The binder covers a patch of Octopus mL53, a protein of the large subunit of the mitochondrial ribosome. The patch takes in a helical face, the exposed edge of a neighbouring sheet and nearby loops. The binder is a nanobody, numbered sequentially along its chain rather than by an antibody scheme.

Target sequence: MAVTPVHITKQVIKRLSKVNLRPVKRIAFTFNPFVGDVISLRECLFHLNSRKILGTNPKVTMKVDVKSNLCDPVMEVNYNDDTTTLYKTKNLTSLEIIDNFLQNLDSKAVVEESPILTKKSKKRH

Starting nanobody: QVQLVESGGGLVQAGGSLRLSCAASGSISFFDLMGWYRQAPGKQRELVAAIFGHDNLNYADSVKGRFTLSRDNAKNTVYLQMNSLKPEDTAVYYCNVDRFGQYWGQGTQVTVSS

Modelled complex:
Amino acid sequence: MAVTPVHITKQVIKRLSKVNLRPVKRIAFTFNPFVGDVISLRECLFHLNSRKILGTNPKVTMKVDVKSNLCDPVMEVNYNDDTTTLYKTKNLTSLEIIDNFLQNLDSKAVVEESPILTKKSKKRH
Amino acid sequence: QVQLVESGGGLVQAGGSLRLSCAASGSISFFDLMGWYRQAPGKQRELVAAIFGHDNLNYADSVKGRFTLSRDNAKNTVYLQMNSLKPEDTAVYYCNVDRFGQYWGQGTQVTVSS
């Protein structure tokens, strides 16, 4: 049974309902809008760039690099701890990308807390 | 659900200037990707300039320094100021809004004569 685009979109929206971008410094989206393999990148771009989600981190930078030449679509996440994750979105669903992104956010949110808040343990099980 | 109306095209001599306008009707968002693409006869449609949000600007290398994209959110309008025009800029210029899908205007002809 194939997973339909509507099902993927509903799951992405659900996953992002509690997202917090505080650990994120920058997200860059690179794509050619005329290539057919950009659906996952566009879903990530437009779902992440909502007033609610951007409000979780007013300092986050969104970079959109629109290309006219052949290029593979890429979503690159730069975190405040200077680490980077690159998603080659051509062969991934937006749900796969978002699930991995949320795992990374959760692991980095523990490190981002103030010393006082960190001592109170924000771990979730 | 989004309609785009381009204006400002025409015939101009090399070295001249034109200003393109694209007024959007319907629901658009500050977080839409908006911009201009162009297509010369026998060529593929290519990026000219695009803006996302306040300051995320993209220009084709061939137009950097000559073209300026700006946005008036109160009027739901983007503008393309084209200076130092060259015959190679001759094309149909299309306005685009991208929001989970692309919406295109019908295009406006720009012709730059030598």

All structures and outcomes here are computed predictions, and none has been tested in the laboratory.

At the start, binder F31, L33 and F52 lie against the target's helical face and V64, while N56 and N58 hydrogen-bond to the backbone of the strand running from target M62 to V66. In CDR3, D98 forms a salt bridge with target R42, and F100 rests on target F46. The framework covers target P33 and F34. Every change below is made in the binder, and each design is compared with the reference, the best design up to that point.

## Design 1: N56T

N56T is predicted to be very harmful. In CDR2, N56 hydrogen-bonds to the backbone of target M62 and V64 and lies against K63 and V64. Threonine only grazes M62, and binder L47 also loses its backbone hydrogen bond to target S68. An asparagine amide can both donate to and accept from an exposed strand edge, an arrangement that the shorter, branched threonine probably cannot reproduce.

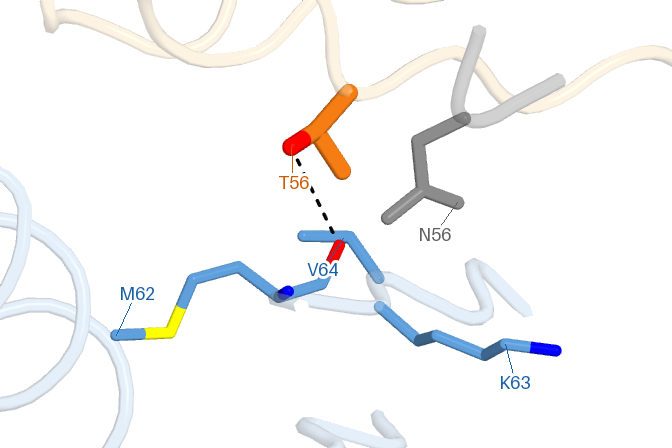
N56T beside target M62, K63 and V64, with the old side chain in gray, the new one in orange and target residues in blue. Each close-up shows one of several predicted models, with close polar atoms joined by dashes; the text counts only contacts that most of the models share.

## Design 2: L33R+N58K+F100Q

With L33R+N58K+F100Q, the nanobody is predicted to bind worse. It adopts a different pose, in which none of the new residues keeps a steady hold on the target. Gone are the leucine's contacts with target F46, V64 and V66, the asparagine's bonds to the strand backbone, and the phenylalanine's contacts with target F46 and H47. Any of these losses could be responsible.

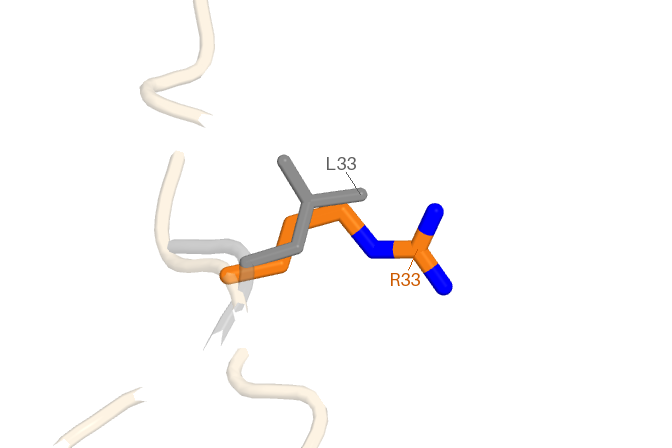
L33R, with the old binder laid onto the new pose and no target residue near enough to draw.

## Design 3: N56R+F100Y

N56R+F100Y is predicted to bind far worse. The complex cannot be modelled with confidence, so there are no new contacts to read. A long, charged arginine seems a poor substitute for the compact amide on the target strand, but the hydroxyl added near target F46 may also contribute.

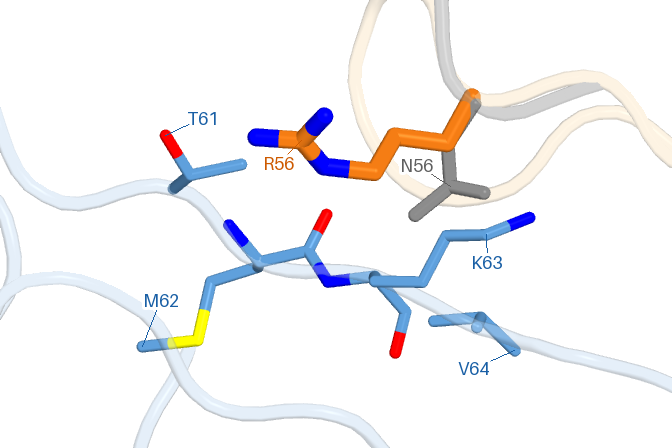
N56R, laid onto the earlier pose, near target T61, M62, K63 and V64.

## Design 4: F31W+F52Y

The pair F31W+F52Y is predicted to do considerable harm. In CDR1, W31 meets target F46 instead of N49 and L54. In CDR2, Y52 keeps target L45 and V64 but gives up F46 and N49. Framework contacts with target P33, F34 and V66 are lost too, suggesting that one or both larger rings disturb how the whole binder sits.

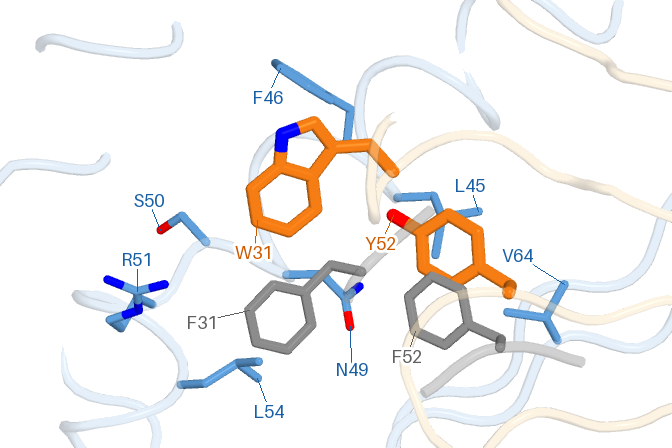
F52Y and F31W among target L45, F46, N49, L54 and V64.

## Design 5: F31Y+G101Q+Q102Y

F31Y+G101Q+Q102Y is predicted to bind better, and it becomes the reference. The clearest new contacts are in CDR3: where Q102 only brushed target P33 and R42, Y102 lies against both and hydrogen-bonds to R42 and the P33 backbone. Binder R99 also gains contact with target F46. Q101, like the glycine before it, scarcely reaches R42, and Y31 keeps target L54 but not N49.

The gain comes even though binder N56 loses its bonds to the strand backbone and L47 its bond to target S68. No single change can be credited.

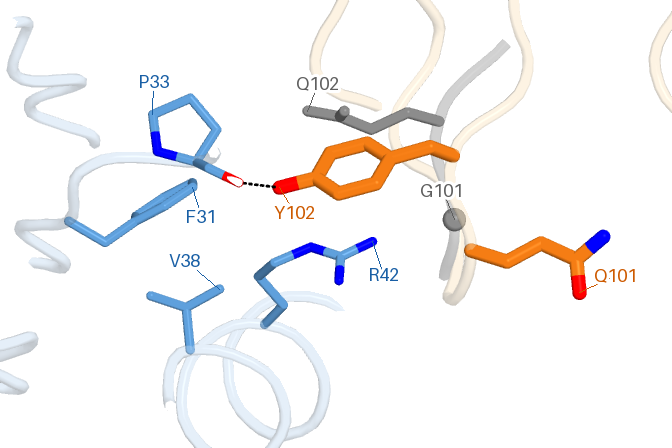
Q102Y and G101Q near target F31, P33, V38 and R42.

## Design 6: F100L

F100L is predicted to be helpful and is carried forward. Leucine keeps the phenylalanine's contacts with target E43 and F46 and adds a backbone hydrogen bond to R42. Elsewhere, binder N56 slips off target K63, and Y102 off target P33. An aromatic ring is evidently unnecessary here, and a smaller hydrophobic side chain may let CDR3 settle more comfortably against the helix.

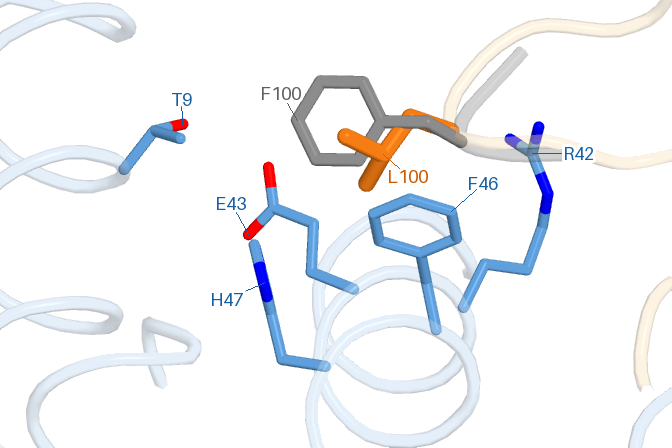
F100L beside target R42, E43, F46 and H47.

## Design 7: F30I+Y102Q

The design carrying F30I+Y102Q is predicted to bind better and takes over as the reference. Neither residue at position 30 touches the target consistently. Restoring Q102 gives up the tyrosine's hydrogen bond to target R42 and leaves only glancing contact with P33, F34 and R42. Meanwhile, binder Y31 regains target N49, and N56 regains K63. The contacts at the changed positions do not explain the improvement, though it shows that Y102 is dispensable in this setting.

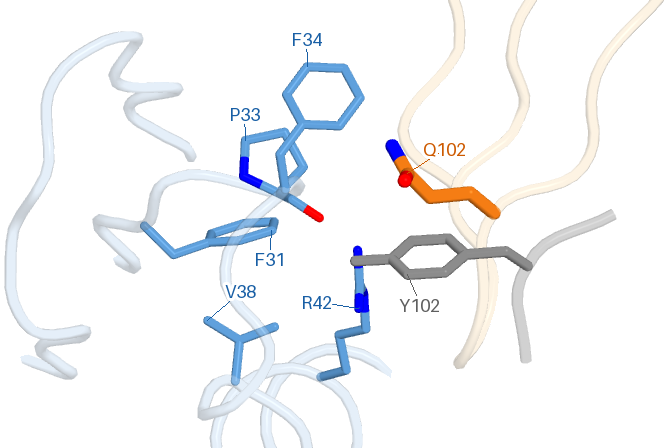
Y102Q near target P33, F34, V38 and R42.

## Design 8: D32F+N56E

D32F+N56E is predicted to be severely harmful, and no reliable pose emerges. In the reference, D32 only skims target F46, whereas N56 lies against K63 and V64 and once again bonds to the V64 backbone. Glutamate is longer and cannot donate a hydrogen bond from its side chain, which may spoil that fit. The new ring in CDR1 could also be at fault.

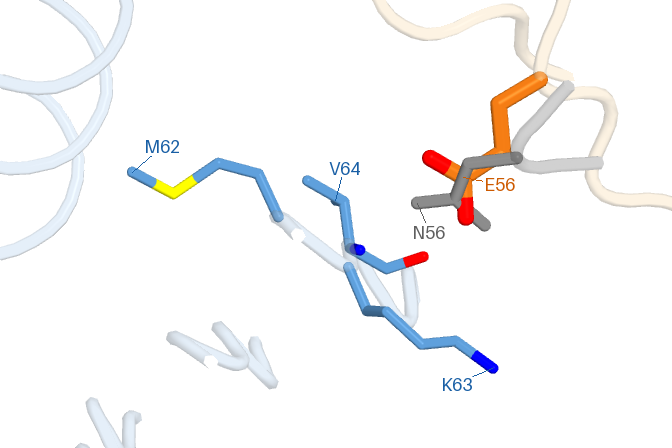
N56E next to target M62, K63 and V64.

## Design 9: Y31M+L33F+F52K

Binding is predicted to be much worse with Y31M+L33F+F52K, which yields no trustworthy model of the complex. In the reference, Y31 covers target N49 and L54, L33 covers V64 and V66, and F52 spans L45, N49, M62 and V64. Placing lysine's charge on this largely nonpolar surface is a plausible cost, but it cannot be separated from the other changes.

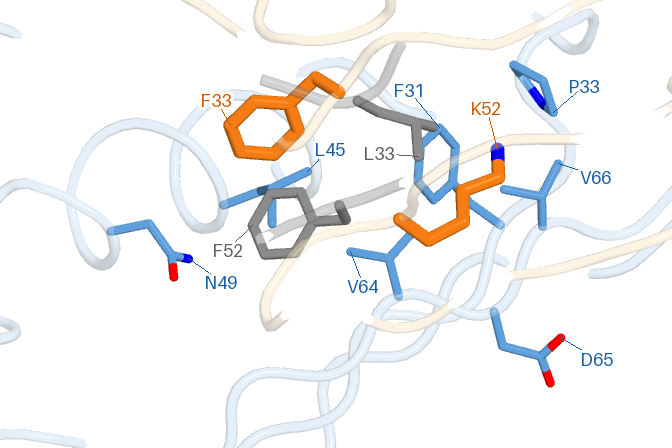
F52K and L33F, laid onto the earlier pose, near target L45, N49, V64 and V66.

## Design 10: L33Y

On its own, L33Y is predicted to be very harmful. Tyrosine still reaches target V64 and V66, as leucine does, but binder N58 loses both its contact with V66 and its hydrogen bond to that residue's backbone. The larger side chain may hold the binder away from the strand.

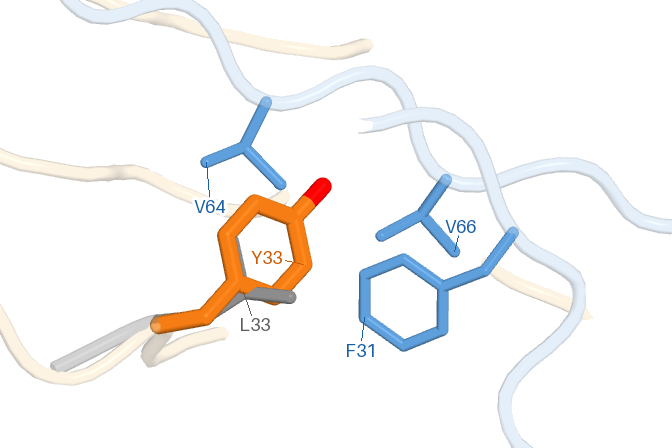
L33Y beside target F31, V64 and V66.

## Design 11: L33F

L33F is predicted to bind far worse. Phenylalanine touches the same target valines as leucine, so the contacts alone do not account for the result. Since the rings with and without a hydroxyl both fare badly, bulk or flat shape is a likelier problem than polarity.

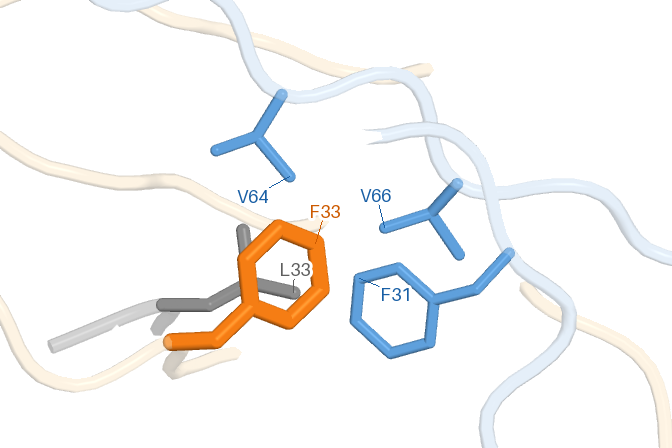
L33F beside target F31, V64 and V66.

## Design 12: Y31Q+L33V

Together, Y31Q+L33V are predicted to be strongly harmful. Q31 leaves target L54, lies against F46, N49 and S50, and hydrogen-bonds to the F46 backbone. V33 makes only faint contact with target L45, V64 and V66, and binder N56 loses its bond to the V64 backbone. Valine may be too short to fill the leucine's place, although the departure from L54 could matter as well. The new hydrogen bond does not compensate.

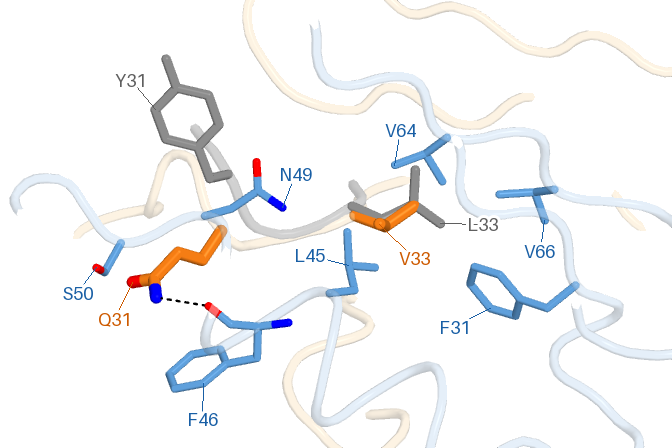
Y31Q and L33V among target L45, F46, N49, S50, V64 and V66.

## Design 13: L33R

With L33R alone, the nanobody is predicted to bind much worse, and its placement becomes uncertain. Target V64 and V66, which the leucine covers, offer no side-chain partner for a positive charge. Arginine is probably both too long and too polar for this site.

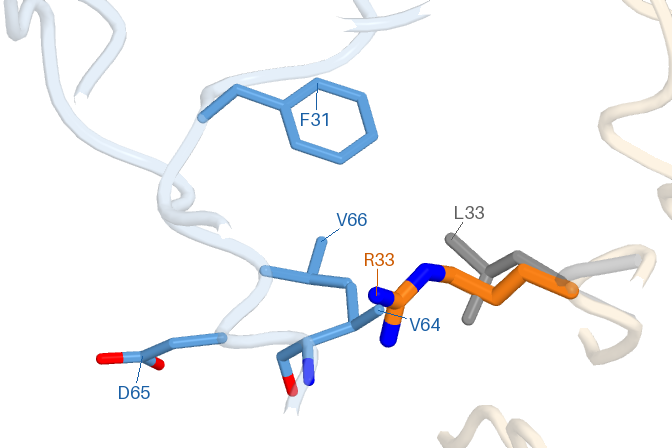
L33R, laid onto the earlier pose, near target F31, V64, D65 and V66.

## Design 14: Y31W+F52N

Y31W+F52N is predicted to be highly harmful, leaving no dependable pose to inspect. A small, polar asparagine is unlikely to cover target L45, M62 and V64 as F52 does, and tryptophan may fit poorly beside target N49 and L54. As in design 4, W31 arrives with a change at position 52, so its own effect is unknown.

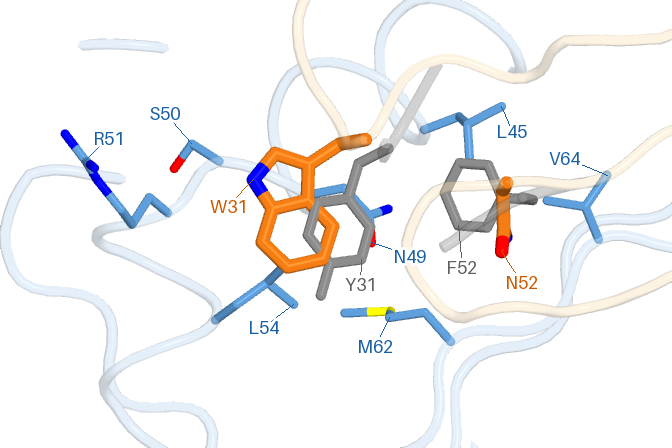
F52N and Y31W, laid onto the earlier pose, near target L45, N49, L54, M62 and V64.

## Design 15: N56R

The single change N56R is predicted to bind far worse. Arginine merely brushes target T61, M62 and K63, giving up the asparagine's contact and backbone hydrogen bond with V64. Binder Y37 also loses target P33. With threonine faring badly too, the likeliest reading is that this site needs the reach and bonding geometry of the asparagine amide.

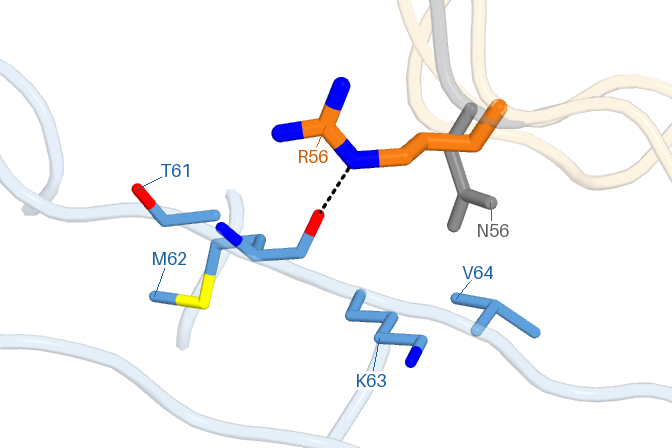
N56R along target T61, M62, K63 and V64.

## Design 16: F52L

F52L is predicted to be harmful. Leucine retains target V64 but lets go of L45, N49 and M62. Binder L33 loses both target valines, and N56 no longer lies against V64. Binder Y31 gains contact with target S50 and R51 and a backbone hydrogen bond to N49, without making up the loss. Hydrophobicity alone seems insufficient here, where the phenylalanine ring bridges helix and strand.

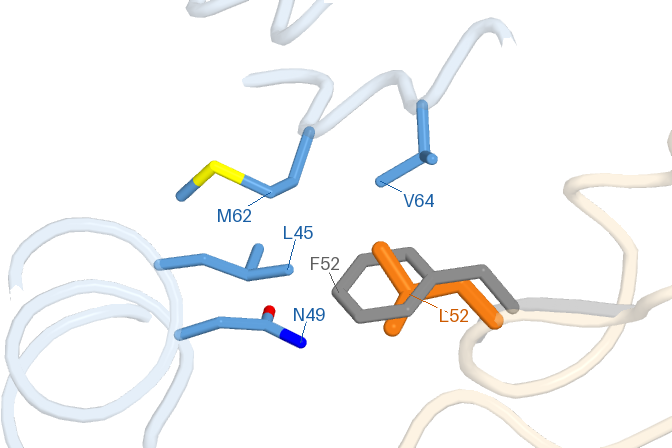
F52L among target L45, N49, M62 and V64.

## The resulting nanobody

Design 7 is the best overall. It differs from the start by F30I+F31Y+F100L+G101Q, is predicted to bind far better, and has a confidently modelled interface.

Its sequence: QVQLVESGGGLVQAGGSLRLSCAASGSISIYDLMGWYRQAPGKQRELVAAIFGHDNLNYADSVKGRFTLSRDNAKNTVYLQMNSLKPEDTAVYYCNVDRLQQYWGQGTQVTVSS

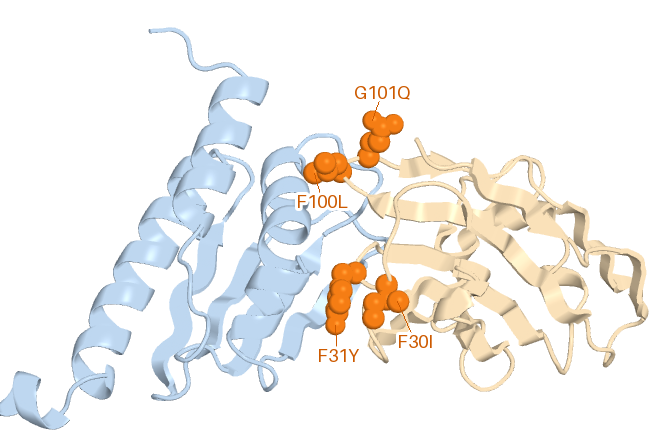
The whole complex, with the target in pale blue, the binder in pale orange and the side chains that differ from the start as orange spheres.

## What the target wants

The predictions favor a closely fitted hydrophobic centre. Binder position 33 prefers leucine against target V64 and V66, and position 52 prefers phenylalanine across target L45, N49, M62 and V64. Beside them, N56 and N58 present small amides to the strand backbone at target V64 and V66, although only N56 is tested alone.

On the helical face, the predictions favor leucine over phenylalanine at binder position 100, against target E43 and F46, and they accommodate Y31 over target N49 and L54. Binder R99 rests on target F46, and D98 pairs with target R42. Framework Y37, R45 and W104 cover target F34, while L47 meets target V66. These last positions, including D98 and R99, are never varied, so their preferences remain untested.

The changes to avoid are rings or arginine at position 33, threonine or arginine at 56, and a smaller side chain at 52. Charged replacements along the target strand appear only in designs predicted to bind worse. An added hydrogen bond at the rim is no guarantee of improvement, particularly when the centre loosens.